A nanobody against the sakacin P immunity protein SpiA

An exposed isoleucine, flanked by polar and charged side chains, marked the helical site that this nanobody covered on SpiA, the sakacin P immunity protein of Lactobacillaceae. All structures and binding outcomes here were computed, and none came from an experiment.

The target sequence: MKWYSGGSERSEQAIITIKALLTDLQDASKGPALQTVLTTYQAELESKKASVPLILSRLNLAIANALQEDGLTLSAAQSEQVKAITALSNIRYGY

The starting nanobody: QVQLVESGGGLVQAGGSLRLSCAASGIISRIAAMAWYRQDPGKQRALVARIFVFGLIFYDDSVKGRFTISRDNAKNTVHLQMNSLKPEDTAVYYCNADLYYSTDNYWGQGTQVTVSS

Folding the sequences together gives this model.
Amino acid sequence: MKWYSGGSERSEQAIITIKALLTDLQDASKGPALQTVLTTYQAELESKKASVPLILSRLNLAIANALQEDGLTLSAAQSEQVKAITALSNIRYGY
Amino acid sequence: QVQLVESGGGLVQAGGSLRLSCAASGIISRIAAMAWYRQDPGKQRALVARIFVFGLIFYDDSVKGRFTISRDNAKNTVHLQMNSLKPEDTAVYYCNADLYYSTDNYWGQGTQVTVSS
């Protein structure tokens, strides 16, 4: 399995993982605060106006706050997708 | 515009296996992820497995070790190999596709899986 190798690839993978989570939440009509966070950060990533690692770091905090606000328990698959987004903000290769 | 066609559903005894297939057609070059969902009567659809074109795969805990999602790049087809089936796996299974650079996602019409005890 090929890992993330650059900022552009990291941004694209984050955007698509966010969209997959939004598909789940919208289909289930759940998580209004989380949906707002994901939509907002998807747009910020697509705009390419700020550093991807900074956007993802802020997104991770915003997700945690939104889950608490919504009182939402994610499925295992949803939780793993959130963890994948979190990992994109913290990825380190052997530098 | 993407069309998804599921196949491979049916009736099977507990402990048996089925292989679901989802063929994508239309403007398929922008597909970024494909997934299988299940729906029980009167309930919302739930994610079973998702595969991203960049290689990441996710499973619901209830199917880990029993189900395998895979992608045939040459045919733009996604498969769900369902082993060690249980009566609890009985549901309508839907294929879904998410696209790059679009708000659209697409669903198939569903295929019934029935596991008899």

Numbering runs sequentially along each chain and follows no antibody scheme. The isoleucine, I16, lay against binder residues A32, F52 and Y100. CDR3 also reached target E12, K19 and T23, CDR2 stretched from that helix across to E80, Q81 and A84, and the framework met D24, D27 and A28. Each variant was made from the best design so far, the template.

The first variant combined A32→T, L56→I and Y101→F, and a large impairment of binding was predicted. In the template, A32 of CDR1 rested on target I16, L56 of CDR2 grazed A84, and Y101 of CDR3 hydrogen-bonded to E12. Phenylalanine lacks the hydroxyl for that bond, but the variant could not be placed reliably, and no one replacement could be blamed.

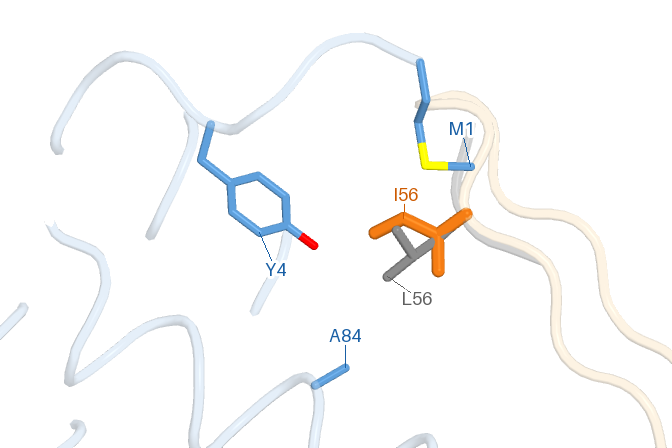
L56→I overlaid on the template's pose, with the old side chain gray, the new one orange, and target M1, Y4 and A84 blue. In every panel, a dashed line is a polar contact in that particular model; the text goes by what most predictions agree on, which may be fewer bonds.

With F54→L in place, predicted engagement of the target was far worse than the template's. F54, in CDR2, had lain against target Q13, and the leucine variant found no convincing pose. Leucine is still hydrophobic, so the flat ring may have been what mattered.

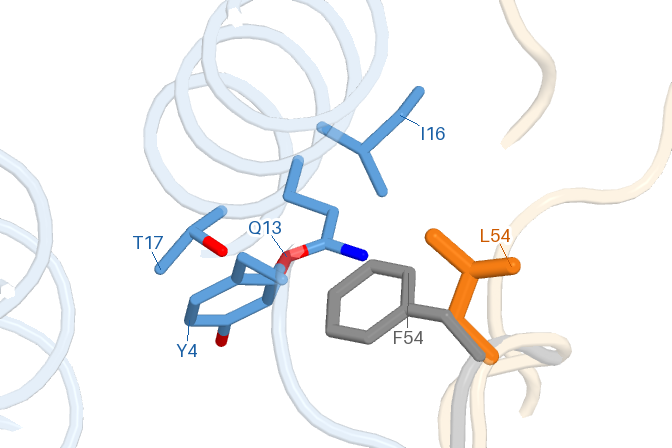
F54→L on the template's pose, beside target Q13, I16 and T17.

For modelled binding, F52→E was very harmful. This CDR2 ring had covered target I16, T17 and A20. No dependable complex emerged, plausibly because a carboxylate is costly to bury against so nonpolar a patch.

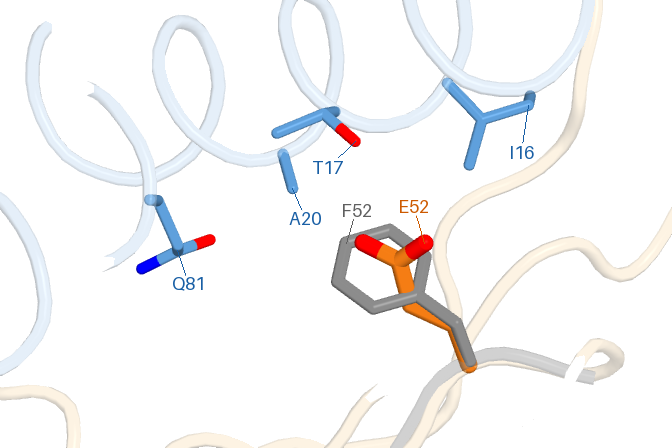
F52→E on the template's pose, facing target I16, T17 and A20.

After F54→L, Y100→G and Y101→N, the binder was expected to bind far more loosely. These aromatic residues had met target Q13, I16 and E12, respectively, and without them the pose was uncertain. Since F54→L had been very damaging alone, this said little about the CDR3 replacements.

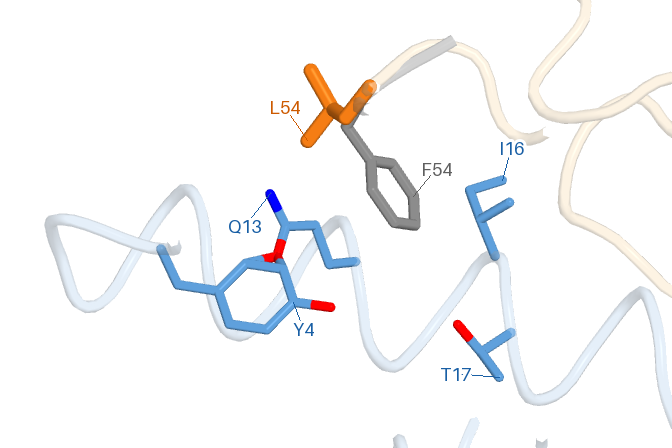
F54→L from this variant on the template's pose, near target Q13, I16 and T17.

Introduced together, R50→T, F58→R and S102→D severely impaired predicted binding. In CDR2, R50 had lain on target A20, formed a salt bridge with D24 and hydrogen-bonded to Q81, while F58 covered E80, Q81 and A84. The backbone of S102, in CDR3, had bonded to K19. Loss of the CDR2 contacts seemed the likelier cause, though there was no trustworthy pose to check.

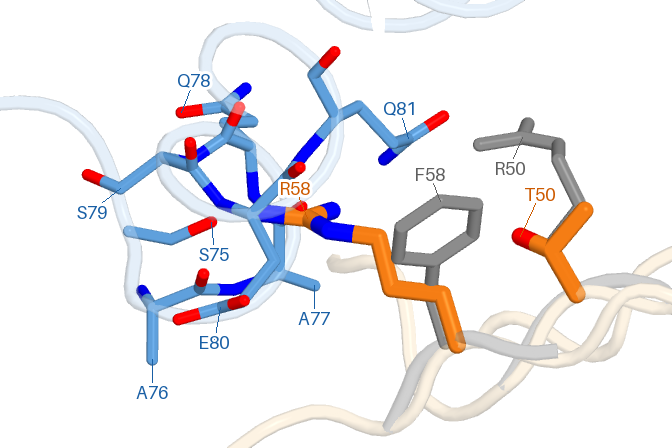
F58→R and R50→T on the template's pose, with target A77, E80 and Q81.

The binder was next changed by N105→D, and computed binding fell steeply. N105, in CDR3, had only brushed target T23, and the variant had no settled pose, so the contacts did not explain this. Added negative charge near target D24 and D27 was one possibility.

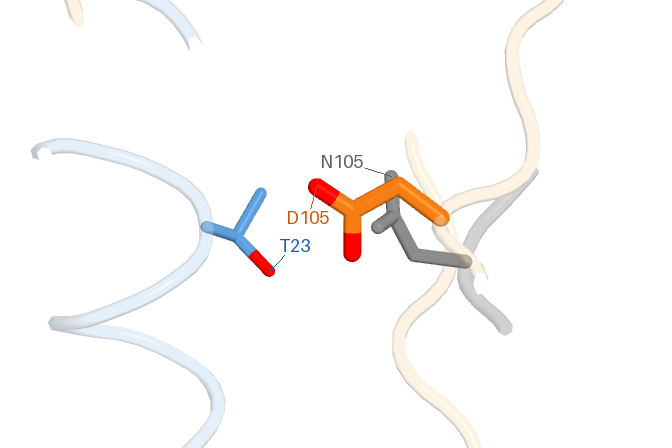
N105→D on the template's pose, next to target T23.

With D98→E, the target was predicted to be held much less well. D98 of CDR3 had hydrogen-bonded to target T23. Glutamate keeps the charge but carries it one methylene farther, perhaps too far to fit, although no reliable structure showed this.

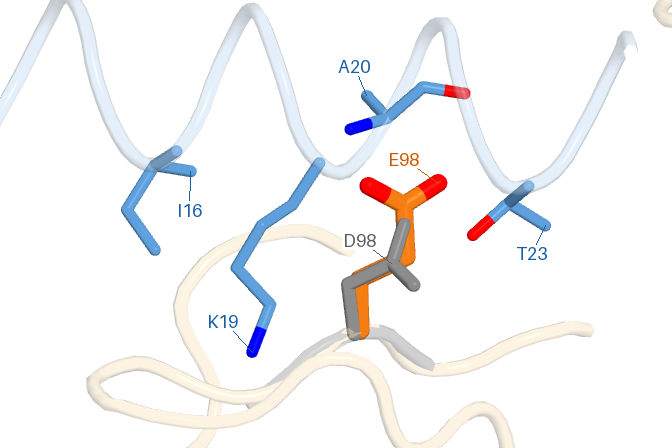
D98→E on the template's pose, among target K19, A20 and T23.

F58→W was highly detrimental to predicted binding. Phenylalanine had fitted against target E80, Q81 and A84, whereas the tryptophan variant could not be positioned with confidence. Aromatic character was apparently not enough, and the larger ring may have wanted more room.

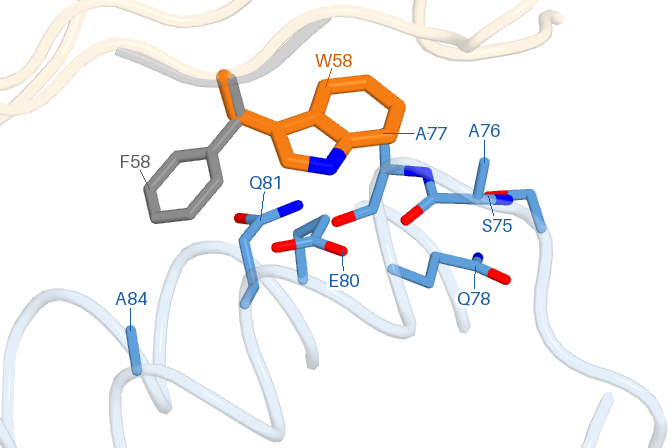
F58→W on the template's pose, against target E80, Q81 and A84.

After F52→Q, looser binding was expected, a plain loss though smaller than with glutamate. No well-defined arrangement replaced the ring's packing on target I16, T17 and A20. Together, the two variants suggested that this patch disfavored polar groups, and a negative charge especially.

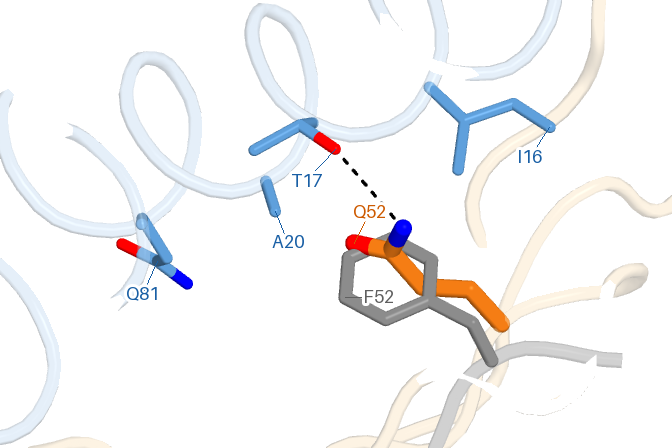
F52→Q with target I16, T17, A20 and Q81.

When introduced into the template, R50→K greatly weakened modelled binding. Arginine had touched target A20 while linking D24 and Q81, and lysine left the pose unresolved. The charge was conserved, which pointed to the reach and branched hydrogen bonding of the guanidinium group.

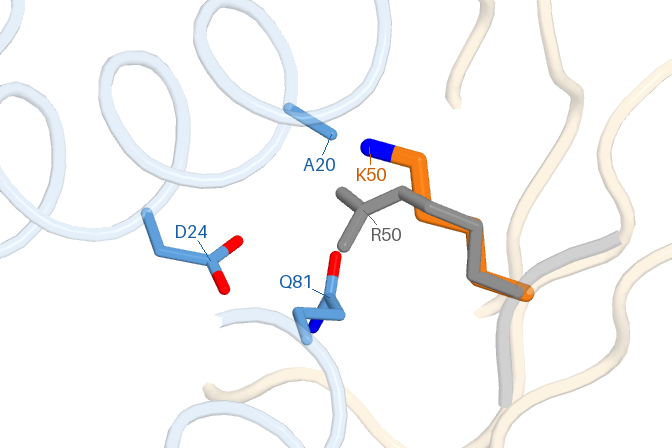
R50→K on the template's pose, near target A20, D24 and Q81.

The next variant carried R50→H, F54→Y and F58→L, and a large predicted loss followed. It disturbed CDR2 where the template met target D24, Q13 and the stretch from E80 to A84, and it gave no credible pose. Even the modest addition of a hydroxyl at position 54 could not be judged separately.

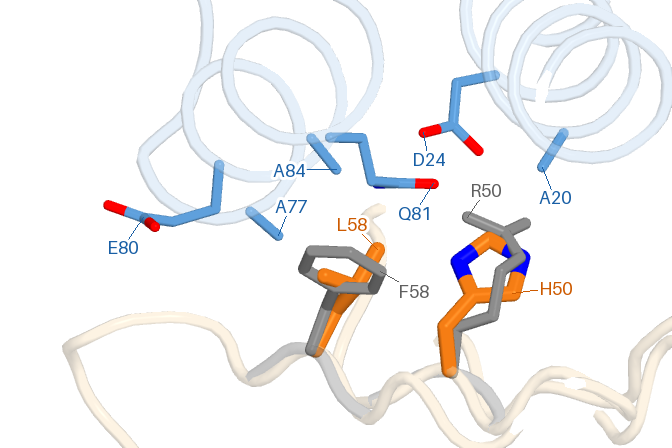
F58→L and R50→H on the template's pose, with target D24, E80, Q81 and A84.

With F54→I in place, computed engagement was far poorer than the template's. The ring that had rested on target Q13 was gone, and the binder's placement became doubtful. As with leucine, a branched aliphatic side chain seemed a poor substitute for a flat face.

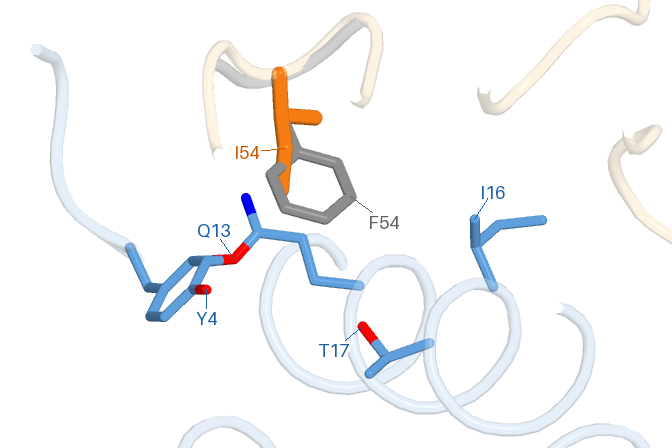
F54→I on the template's pose, beside target Q13, I16 and T17.

For predicted binding, Y100→K was beneficial. The CDR3 tyrosine had leaned on target I16, whereas lysine formed a salt bridge with E12. Binder Y101 lost its hydrogen bond to E12, and target D24 lost both its hydrogen bond with Y37 and its salt bridge with R50. A positive charge by the glutamate apparently outweighed these losses, and this variant became the template.

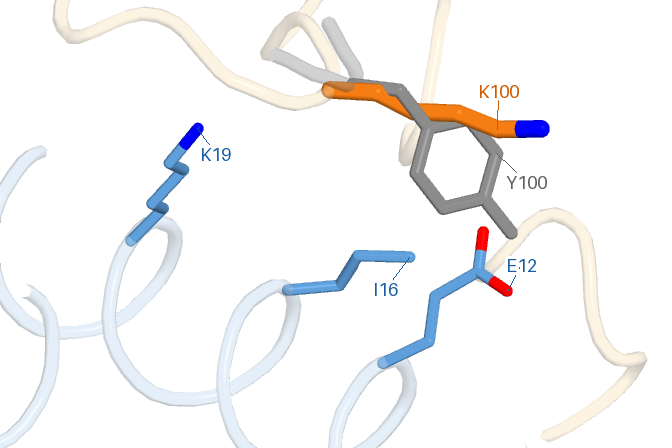
Y100→K with target E12, I16 and K19.

After F52→L, V53→S and N105→R, the binder was expected to bind far more tightly. L52 kept nonpolar contact with target I16 and T17 but no longer reached A20, and S53, like the valine, only skimmed I16. Where asparagine had hardly met the target, the longer R105 lay along T23 and hydrogen-bonded to T23 and Q26. Binder Y37 and R50 recovered their bonds to D24, and the L99 backbone bonded to K19. The arginine was a tempting explanation, but no variant isolated it. All three replacements were carried forward.

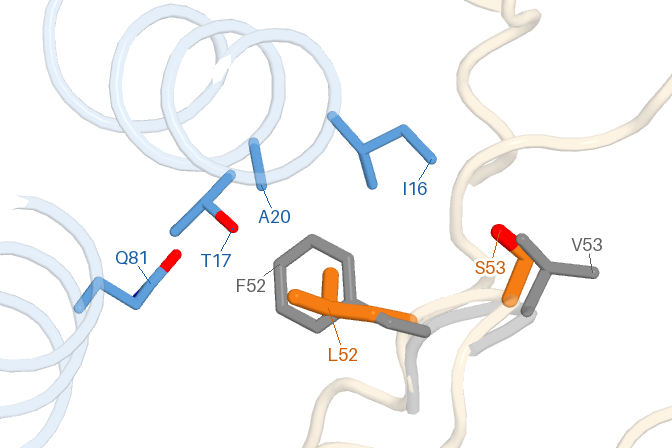
F52→L and V53→S with target I16, T17 and A20.

Introduced into this new template, S102→T had no appreciable effect on predicted binding. Either residue hydrogen-bonded to target K19 through its own backbone, which presumably left the extra methyl group little to do. Serine stayed.

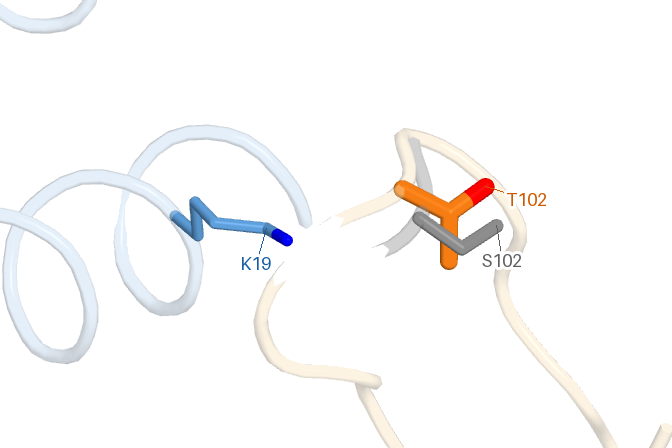
S102→T beside target K19.

The binder was then changed by L99→M, with essentially no net effect on computed binding. This CDR3 position also held target K19 through the main chain, and methionine preserved that bond. The salt bridge from K100 to target E12 and a contact of framework W107 with T23 disappeared at no evident cost. Leucine was retained.

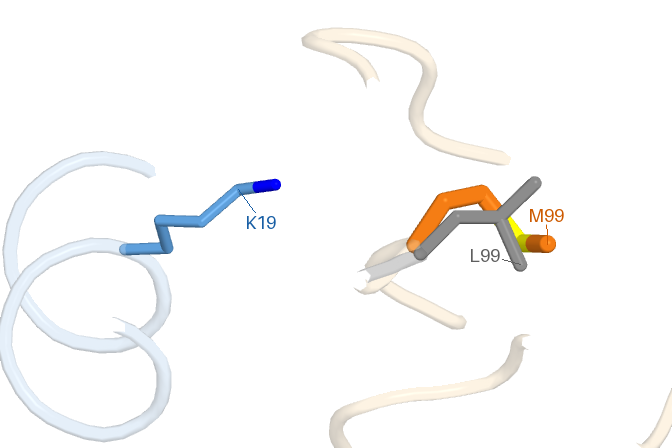
L99→M beside target K19.

With D98→L in place, modelled engagement was about as good as the template's. Leucine traded the hydrogen bond to target T23 for packing against K19, A20 and T23. Binder R50 gained a bond to the A20 backbone, while Y37 and R50 lost their bonds to D24 and W107 left T23. The new packing may have offset those losses. Set beside D98→E, made on an earlier template, this suggested that uncharged bulk fitted more easily than a displaced charge. The template kept aspartate.

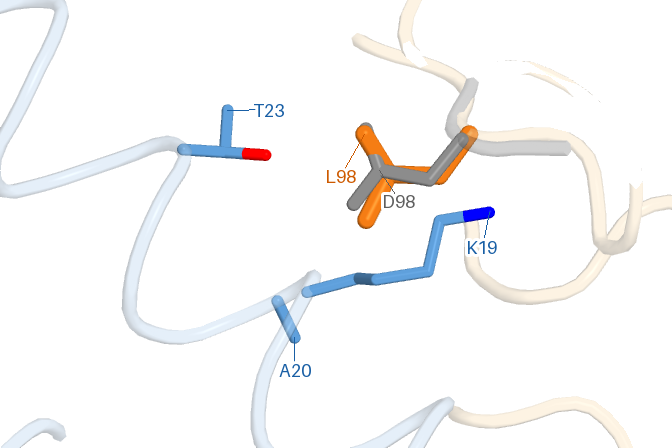
D98→L among target K19, A20 and T23.

The combination of R50→V, F54→T and L99→D was very harmful to predicted binding. R50 had spanned target A20, D24 and Q81, F54 had by now covered both Q13 and I16, and the L99 backbone had held K19. No secure pose remained. The result agreed with earlier losses at positions 50 and 54, though each replacement's share was unknown.

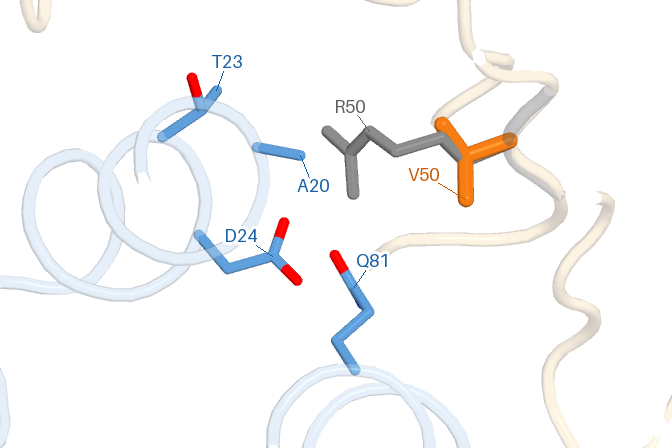
R50→V on the template's pose, near target A20, D24 and Q81.

When introduced alone, T103→N improved predicted binding. The CDR3 threonine had made no lasting contact with the target, whereas asparagine hydrogen-bonded to Q42, probably because its amide reaches farther than a hydroxyl. The salt bridge between binder R50 and target D24 was lost, but the replacement was kept.

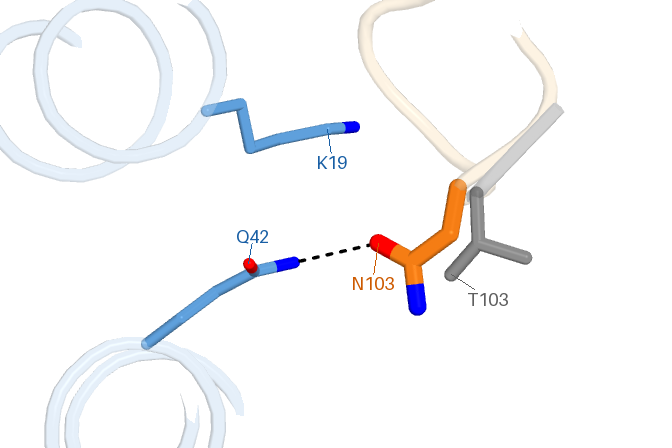
T103→N with target K19 and Q42.

The best design therefore carried F52→L, V53→S, Y100→K, T103→N and N105→R. Its interface was modelled with confidence, and it was predicted to bind far better than the starting nanobody.

Its sequence: QVQLVESGGGLVQAGGSLRLSCAASGIISRIAAMAWYRQDPGKQRALVARILSFGLIFYDDSVKGRFTISRDNAKNTVHLQMNSLKPEDTAVYYCNADLKYSNDRYWGQGTQVTVSS

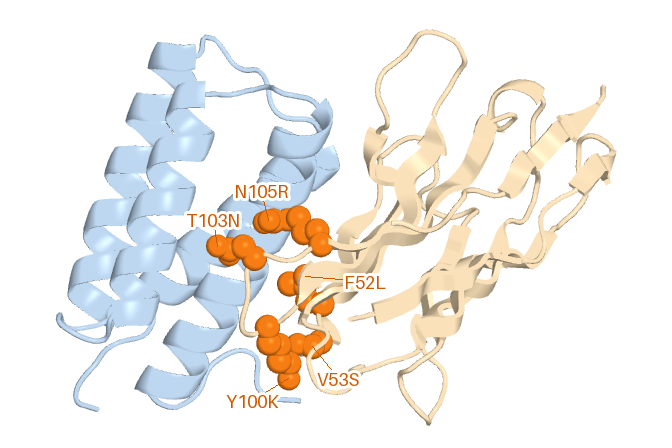
The final complex, with the target pale blue, the binder pale orange, and side chains that differ from the start as orange spheres.

Against SpiA, the predictions favored a closely fitted CDR2: arginine at 50 against target A20 and Q81, phenylalanine at 54 over Q13 and I16, phenylalanine at 58 on E80, Q81 and A84, and a nonpolar residue, leucine or phenylalanine, at 52 over I16 and T17. The salt bridge from R50 to D24 came and went, so the arginine's value probably lay beyond that pairing. Framework Y37, Q44, R45 and W107 met target D24, D27 and A28 but were never varied.

In CDR3, the predictions favored backbone hydrogen bonds to target K19, an amide at 103 for Q42, lysine at 100 and, within a combined change, arginine at 105 on T23. In the final model K100 bonded to K19 through its backbone and no longer paired with E12. Positions 99 and 102 tolerated conservative replacements, and 98 accepted aspartate or leucine. What they argued for avoiding was glutamate or glutamine at 52, branched aliphatic side chains at 54, tryptophan at 58, lysine at 50, glutamate at 98 and aspartate at 105.